Client: An aspartate on one strand of my target, a protease inhibitor I42 family protein from Pseudomonadota, faces the nanobody designed against it. What does the surface around it want from a binder?

The target: MLIVSVGVPFDVPLNSTPTTGYLWELPSSPVGVELLGSDFKQGPAAAMGDGGTQVFHLRANTSGSYKLNFQLKRRWESTPIETMEVEVKTRN

The starting nanobody: EVQLVESGGGLVQPGGSLRLSCAASGFPFDEYSMSWVRQAPGKGLEWVATIFLSGRITDYVDSVKGRFTISRDNAKKSLYLQMNSLRAEDTAVYYCAKTAFTGGDYESRGQGTLVTVSS

Predicted complex (target, then binder):
């Protein structure tokens, strides 16, 4: 569970192996949470072809508790091979 | 060893402009989101702006939108804040920070640069 401040961006890092075609996606963001975008952070050079970290950039615009349901899938497929739920709660 | 060194602060009249710079070393700069935060006298830290890893995406606190522009040069390992239309409420020590994942927590920041907006 992540504890965040309302109106301040936060990051969700998820490991991926893009050379396999599988990437994390956030298909919908909960009401009150805005997806600002994402970046990819390459792993160490010794991990060639294995992957790195997808970093999703978000902001909770309203206080509350939220569940972010990420899906690991190929872009052309509808069925994920893995899902990840990240719980986010705003501080007081 | 992470080092962040802010510069460019000073005394300016309301409506004026300043450009802050931050020189970064000791970490792979292009792999981290970077932020400006500020602390007004007698107050806590306030997040001002964030620029994400590639520099393509930025975000600002509402009070500075349209007046401040955050930018980065990954080749020079430098972060910038262009501040226009300055107001007395912008008076603070400004810090360059490597952004923590949890929003509002700034694990690494420099010693800061003072901006004073006064007539």
């Amino acid at each position: 569970m992540l504890i965040v401040s309302v109106g301040v961006p936060f990051d969700v890092p998820l490991n991926s192996t893009p050379t396999t075609g599988y990437l994390w996606e956030l298909p919908s963001s909960p009401v009150g949470v805005e997806l600002l975008g994402s970046d990819f952070k390459q792993g160490p050079a010794a991990a060639m072809g294995d992957g790195g970290t997808q970093v999703f950039h978000l902001r909770a615009n309203t206080s509350g508790s939220y569940k972010l349901n990420f899906q690991l899938k190929r872009r052309w497929e509808s069925t994920p091979i893995e899902t990840m739920e990240v719980e986010v709660k705003t501080r007081n | 060893e992470v080092q962040l060194v802010e510069s460019g602060g000073g005394l300016v009249q309301p409506g004026g402009s300043l450009r802050l710079s931050c020189a970064a070393s000791g970490f792979p700069f292009d792999e981290y989101s970077m932020s400006w935060v500020r602390q007004a006298p007698g107050k806590g830290l306030e997040w001002v702006a964030t620029i994400f890893l590639s520099g393509r995406i930025t975000d600002y606190v509402d009070s500075v939108k349209g007046r401040f522009t955050i930018s980065r040069d990954n080749a020079k390992k430098s972060l910038y804040l262009q501040m226009n239309s300055l107001r007395a409420e912008d008076t603070a020590v400004y810090y360059c920070a490597k952004t923590a994942f949890t929003g509002g927590d700034y694990e690494s920041r420099g010693q800061g640069t003072l901006v004073t907006v006064s007539s």

Consultant: The structures here are computed, as is every verdict on stronger, weaker or unchanged binding; none is measured. Numbering runs sequentially along each chain, not by an antibody scheme. Each trial makes one replacement in the current lead, the best nanobody so far.

Client: What does p.Asp59Val do in CDR2?

Consultant: It is predicted to be harmless. Valine keeps the contact with target Pro9 but gives up a salt bridge to target Arg59, so that charge pair seems dispensable. With nothing gained, Asp59 stays.

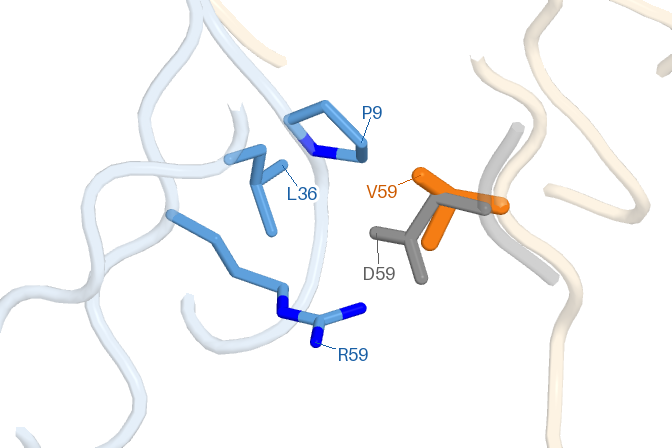
The p.Asp59Val site, with the old side chain gray, the new one orange, and target Pro9, Leu36 and Arg59 blue. In every panel, a dashed line is a polar contact in that particular model; the text goes by what most predictions agree on, which may be fewer bonds.

Client: And p.Phe52Val, in the same loop?

Consultant: This is predicted to boost binding, and it joins the current lead. Phenylalanine lies against target Pro9, Leu36 and His57. Valine keeps only His57, while binder Thr50 now meets Pro9. A smaller side chain may let the loop settle better.

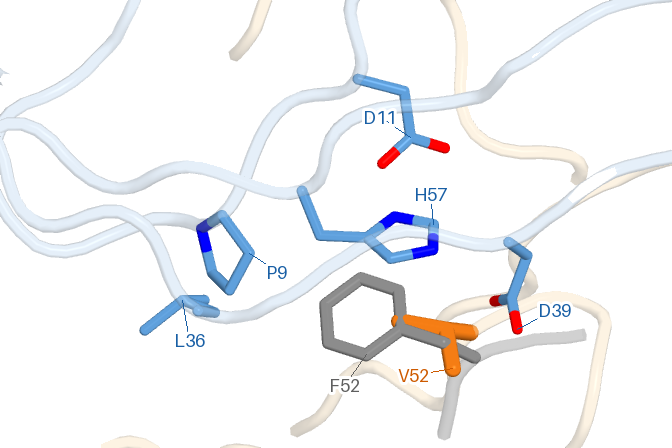
Replacement p.Phe52Val among target Pro9, Leu36 and His57.

Client: How about p.Ser33Asn in CDR1?

Consultant: The predicted effect is strongly negative. Serine hydrogen-bonds to target Asp11, the aspartate you mention, whereas the asparagine variant yields no reliable complex. Asparagine can also donate hydrogen bonds, so its extra size may be the problem.

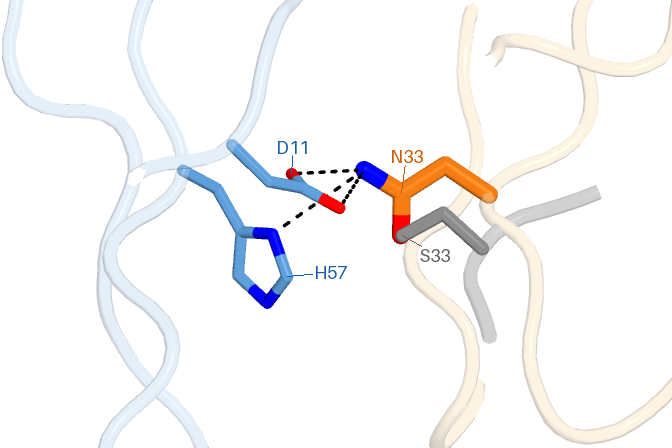
Replacement p.Ser33Asn beside target Asp11 and His57.

Client: What happens with p.Leu53Asn in CDR2?

Consultant: It is predicted to diminish binding sharply. Leucine rests against target Asp39, Lys41 and Val55; with asparagine, the nanobody cannot be placed with confidence. Even charged residues offer carbon surfaces, which leucine probably covers better than a polar amide does.

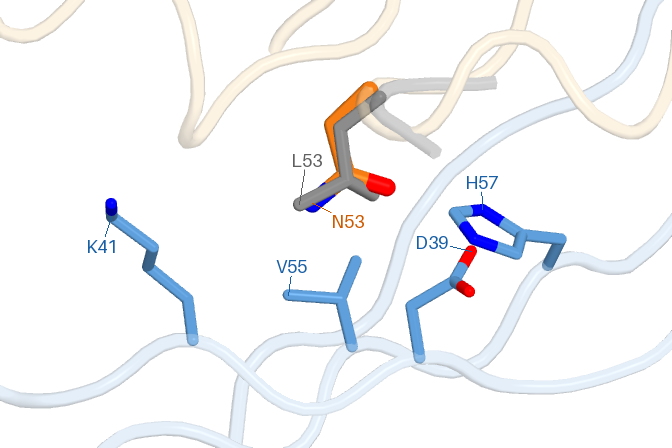
Replacement p.Leu53Asn with target Asp39, Lys41 and Val55.

Client: And p.Val52Glu next door?

Consultant: That is predicted to be very harmful. Valine contacts target His57, but glutamate leaves the binding arrangement uncertain. Burying a negative charge near target Asp39 could be costly.

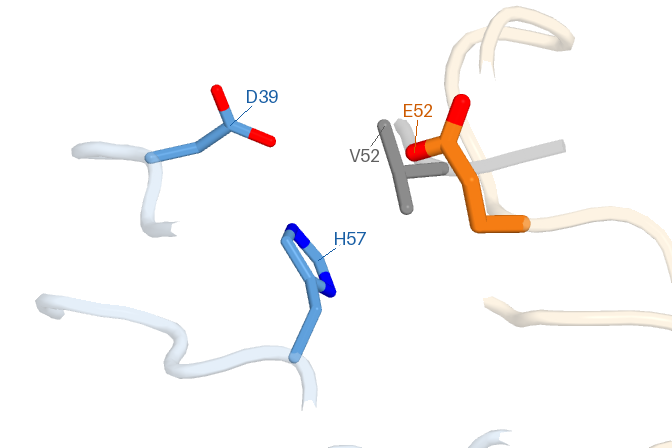
Replacement p.Val52Glu near target Asp39 and His57.

Client: What about p.Leu53Val?

Consultant: A large negative effect is predicted, with no dependable structure for the complex. Valine is hydrophobic but shorter, and may fail to span target Asp39, Lys41 and Val55 as leucine does.

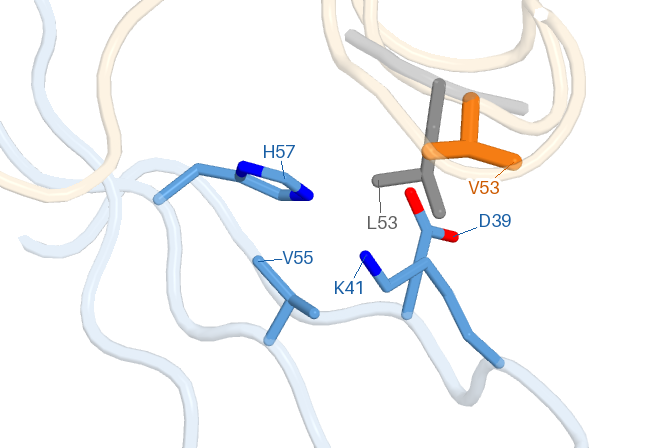
Replacement p.Leu53Val beside target Asp39, Lys41 and Val55.

Client: In CDR3, how does p.Thr99Gln fare?

Consultant: It is predicted to be helpful, and Gln99 is carried forward. Threonine has no lasting contact with the target, while glutamine hydrogen-bonds to the backbone of target Pro9. Its greater length plausibly bridges the gap.

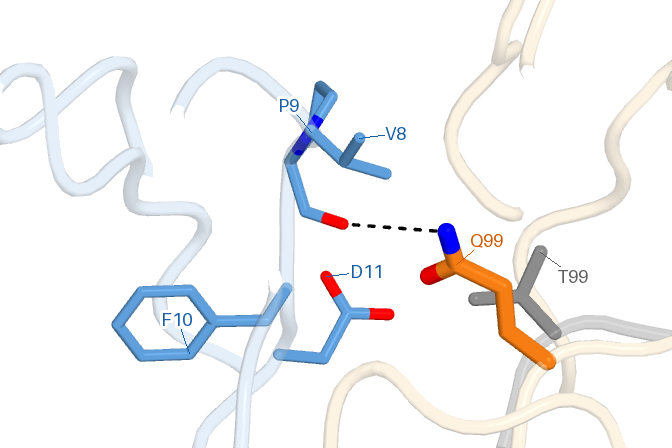
Replacement p.Thr99Gln with target Val8, Pro9, Phe10 and Asp11.

Client: And p.Gly104Leu, further along that loop?

Consultant: The predicted effect is neutral, so glycine stays. It only grazes target Ile3, Val4 and Arg91, and leucine merely brushes Arg91. The added bulk apparently finds nothing to fill.

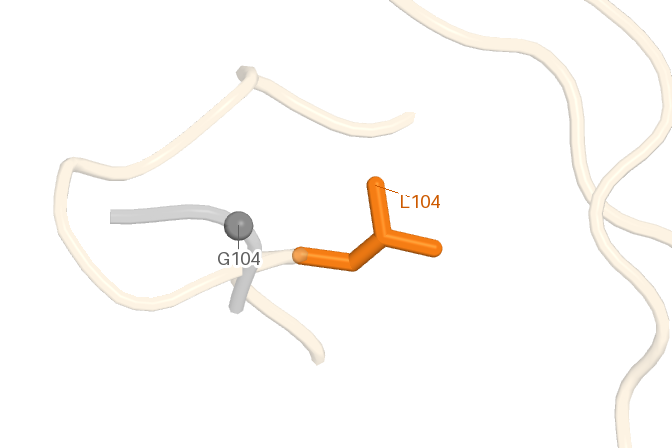
Replacement p.Gly104Leu, with the old binder laid onto the new pose and no target residue near enough to draw.

Client: What does p.Leu53Trp do?

Consultant: It is predicted to diminish binding greatly. Leucine's fit against target Asp39, Lys41 and Val55 gives way to a complex too uncertain to interpret. Tryptophan is probably too bulky; taken with asparagine and valine, this suggests that both size and hydrophobicity matter here.

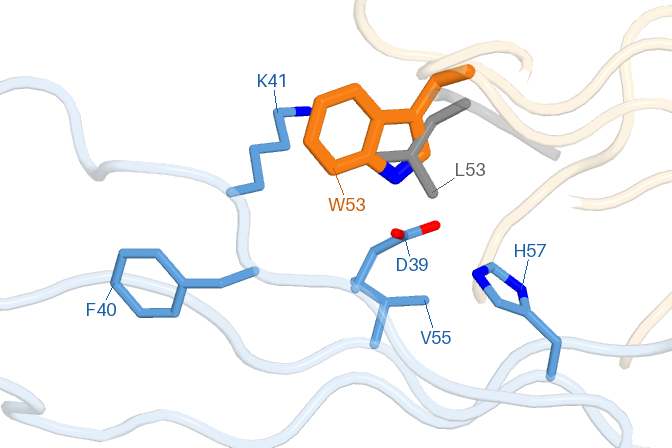
Replacement p.Leu53Trp among target Asp39, Phe40, Lys41 and Val55.

Client: How about p.Gly103Ala in CDR3?

Consultant: This is predicted to be harmless, though it is not kept. Glycine skims target Leu2, and alanine skims target Ile3 and Arg91. Neither makes a substantial contact.

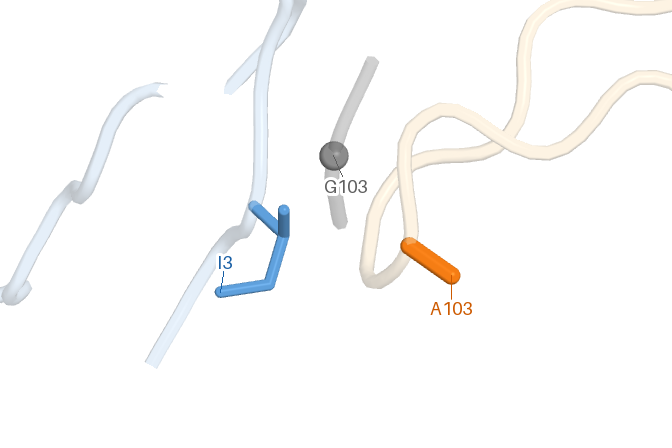
Replacement p.Gly103Ala near target Ile3, with the old binder superimposed on the new pose.

Client: And restoring phenylalanine with p.Val52Phe?

Consultant: The predicted effect is negative, so valine remains. The ring adds target Pro9 and Leu36 to the His57 contact, but binder Ile57 loses its hold on Leu36. A residue can touch more of the target while apparently spoiling a neighbor's fit.

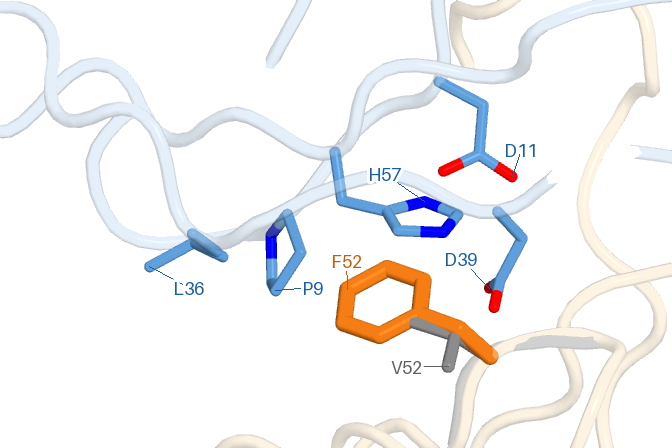
Replacement p.Val52Phe with target Pro9, Leu36 and His57.

Client: What about p.Gly104Phe?

Consultant: Predicted binding is about the same, and the current lead stands. Glycine's faint contacts with target Ile3, Val4 and Arg91 disappear, and the ring finds no stable partner.

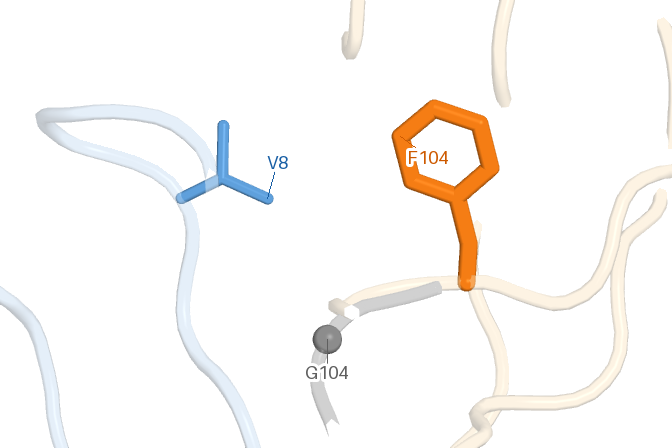
Replacement p.Gly104Phe near target Val8, with the old binder overlaid on the new pose.

Client: How does p.Gln99Ile compare?

Consultant: It is predicted to be harmless, and glutamine stays. Isoleucine loses the hydrogen bond to the backbone of target Pro9 and forms nothing lasting instead. That bond alone therefore cannot explain glutamine's advantage over threonine, and the contacts leave the question open.

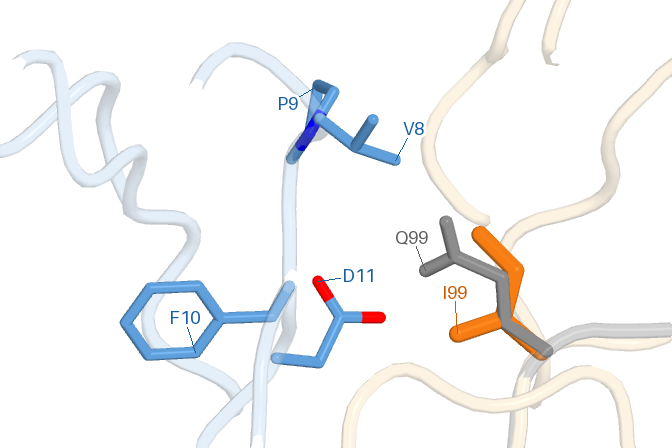
Replacement p.Gln99Ile beside target Val8, Pro9, Phe10 and Asp11.

Client: And p.Asp30Glu in CDR1?

Consultant: A neutral effect is predicted, so Asp30 is retained. Its salt bridge to target Lys41 vanishes with the replacement, but binder Glu31 takes over the pairing and binder Phe101 also meets that lysine. These contacts may compensate.

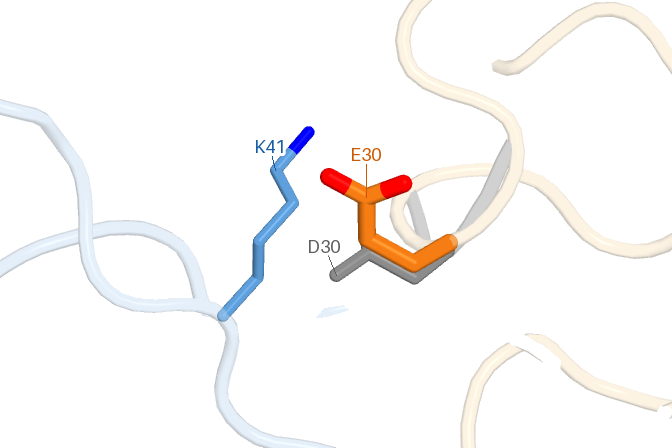
Replacement p.Asp30Glu with target Lys41.

Client: What does p.Ile57Ser do in CDR2?

Consultant: It is predicted to be very harmful. Isoleucine covers target Leu36 and Gly37, whereas small, polar serine makes no persistent contact. Losing that hydrophobic cover is the likely cause.

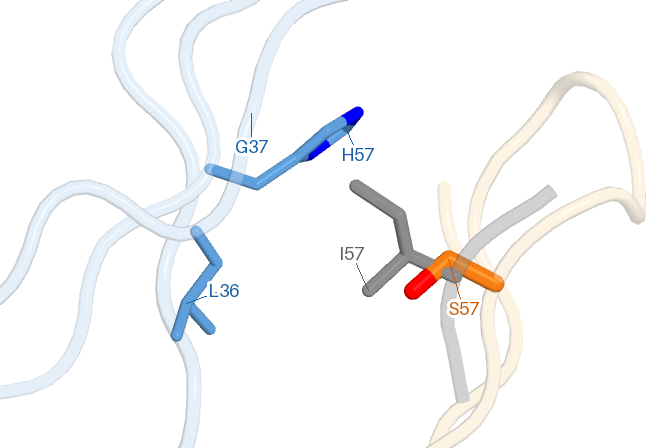
Replacement p.Ile57Ser near target Leu36, Gly37 and His57.

Client: How about p.Phe101Lys in CDR3?

Consultant: The predicted effect is positive, and this becomes the current lead. Phenylalanine rests on target Pro13, while lysine only brushes target Asp11 and Pro13. Nearby, however, binder Gln99 now hydrogen-bonds to Asp11, and binder Thr102 settles against target Leu2 and Pro13. The benefit seems to come from a rearranged loop more than from lysine's own contacts.

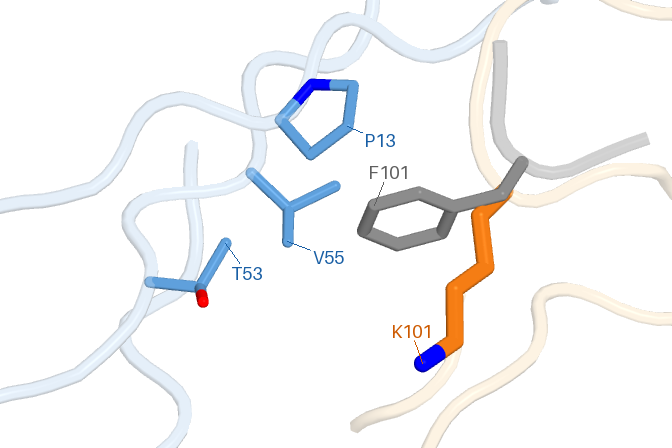
Replacement p.Phe101Lys with target Pro13, Thr53 and Val55.

Client: And p.Thr102Ser beside it?

Consultant: That is predicted to be harmless but is not adopted. Serine lacks threonine's methyl group and keeps target Pro13 while losing target Leu2, which suggests the Leu2 contact contributes little.

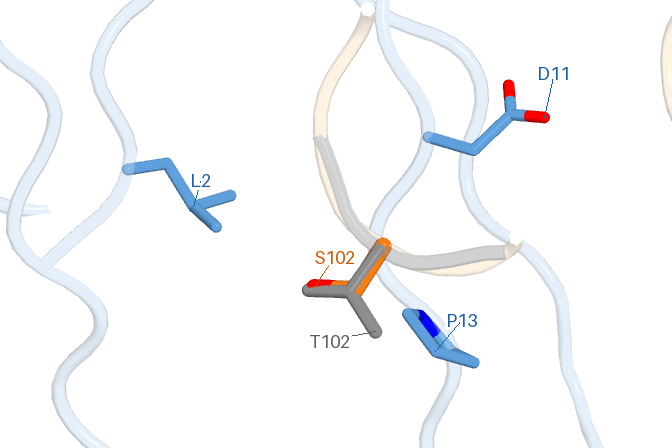
Replacement p.Thr102Ser among target Leu2, Asp11 and Pro13.

Client: What does p.Gly103Ala do in this background?

Consultant: Here it is predicted to diminish binding severely, so glycine stays. In the current lead, Gly103 makes a backbone-to-backbone hydrogen bond with target Asp11. Alanine loses it and only grazes target Leu2, while binder Gln99 shifts from Asp11 back to the backbone of target Pro9. The rearranged loop probably needs glycine's small size or flexibility, which would explain why the same replacement is tolerated in the earlier background.

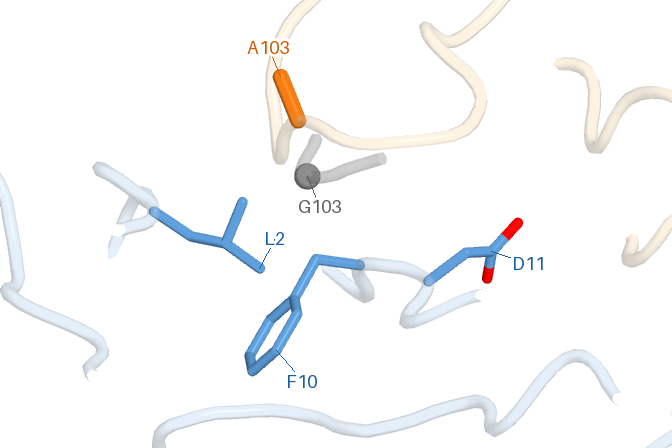
Replacement p.Gly103Ala beside target Leu2, Phe10 and Asp11.

Client: Which design comes out best overall?

Consultant: The one carrying p.Phe52Val, p.Thr99Gln and p.Phe101Lys. Its predicted binding is far better than the starting nanobody's, and its interface is modelled with confidence.

Its sequence: EVQLVESGGGLVQPGGSLRLSCAASGFPFDEYSMSWVRQAPGKGLEWVATIVLSGRITDYVDSVKGRFTISRDNAKKSLYLQMNSLRAEDTAVYYCAKQAKTGGDYESRGQGTLVTVSS

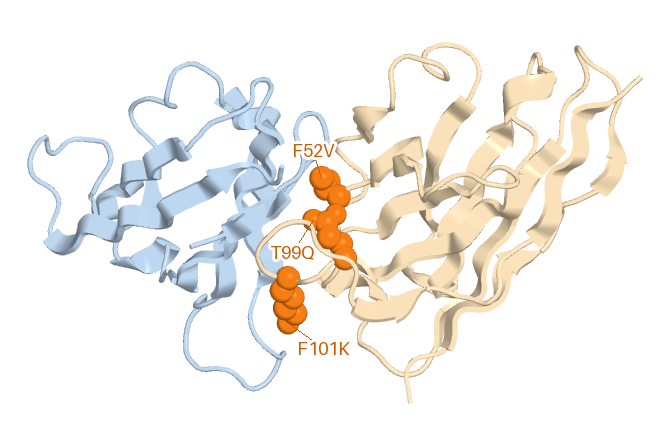
The whole final complex, with the target pale blue, the binder pale orange and side chains that differ from the start as orange spheres.

Client: So what does this target want from a binder?

Consultant: The predictions favor hydrogen bonds around target Asp11, from a small Ser33, the Gly103 backbone and Gln99. They prefer lysine to phenylalanine at binder position 101, apparently for its effect on that loop. In CDR2 they favor hydrophobic side chains of closely matched size: valine at 52 against target His57, leucine at 53 across target Asp39, Lys41 and Val55, and isoleucine at 57 over target Leu36 and Gly37.

The modelled interface also has binder Ser54 and Arg56 engaging target Asp39, binder Trp47 against target Val8 and Pro9, and binder Asp105 paired with target Arg91, though no trial tests these. Binder positions 30, 59, 102 and 104 tolerate the replacements tried, without gain. The predictions argue against asparagine at 33, an acid or aromatic ring at 52, a polar, shorter or much larger residue at 53, serine at 57, and alanine at 103 once that backbone bonds to target Asp11.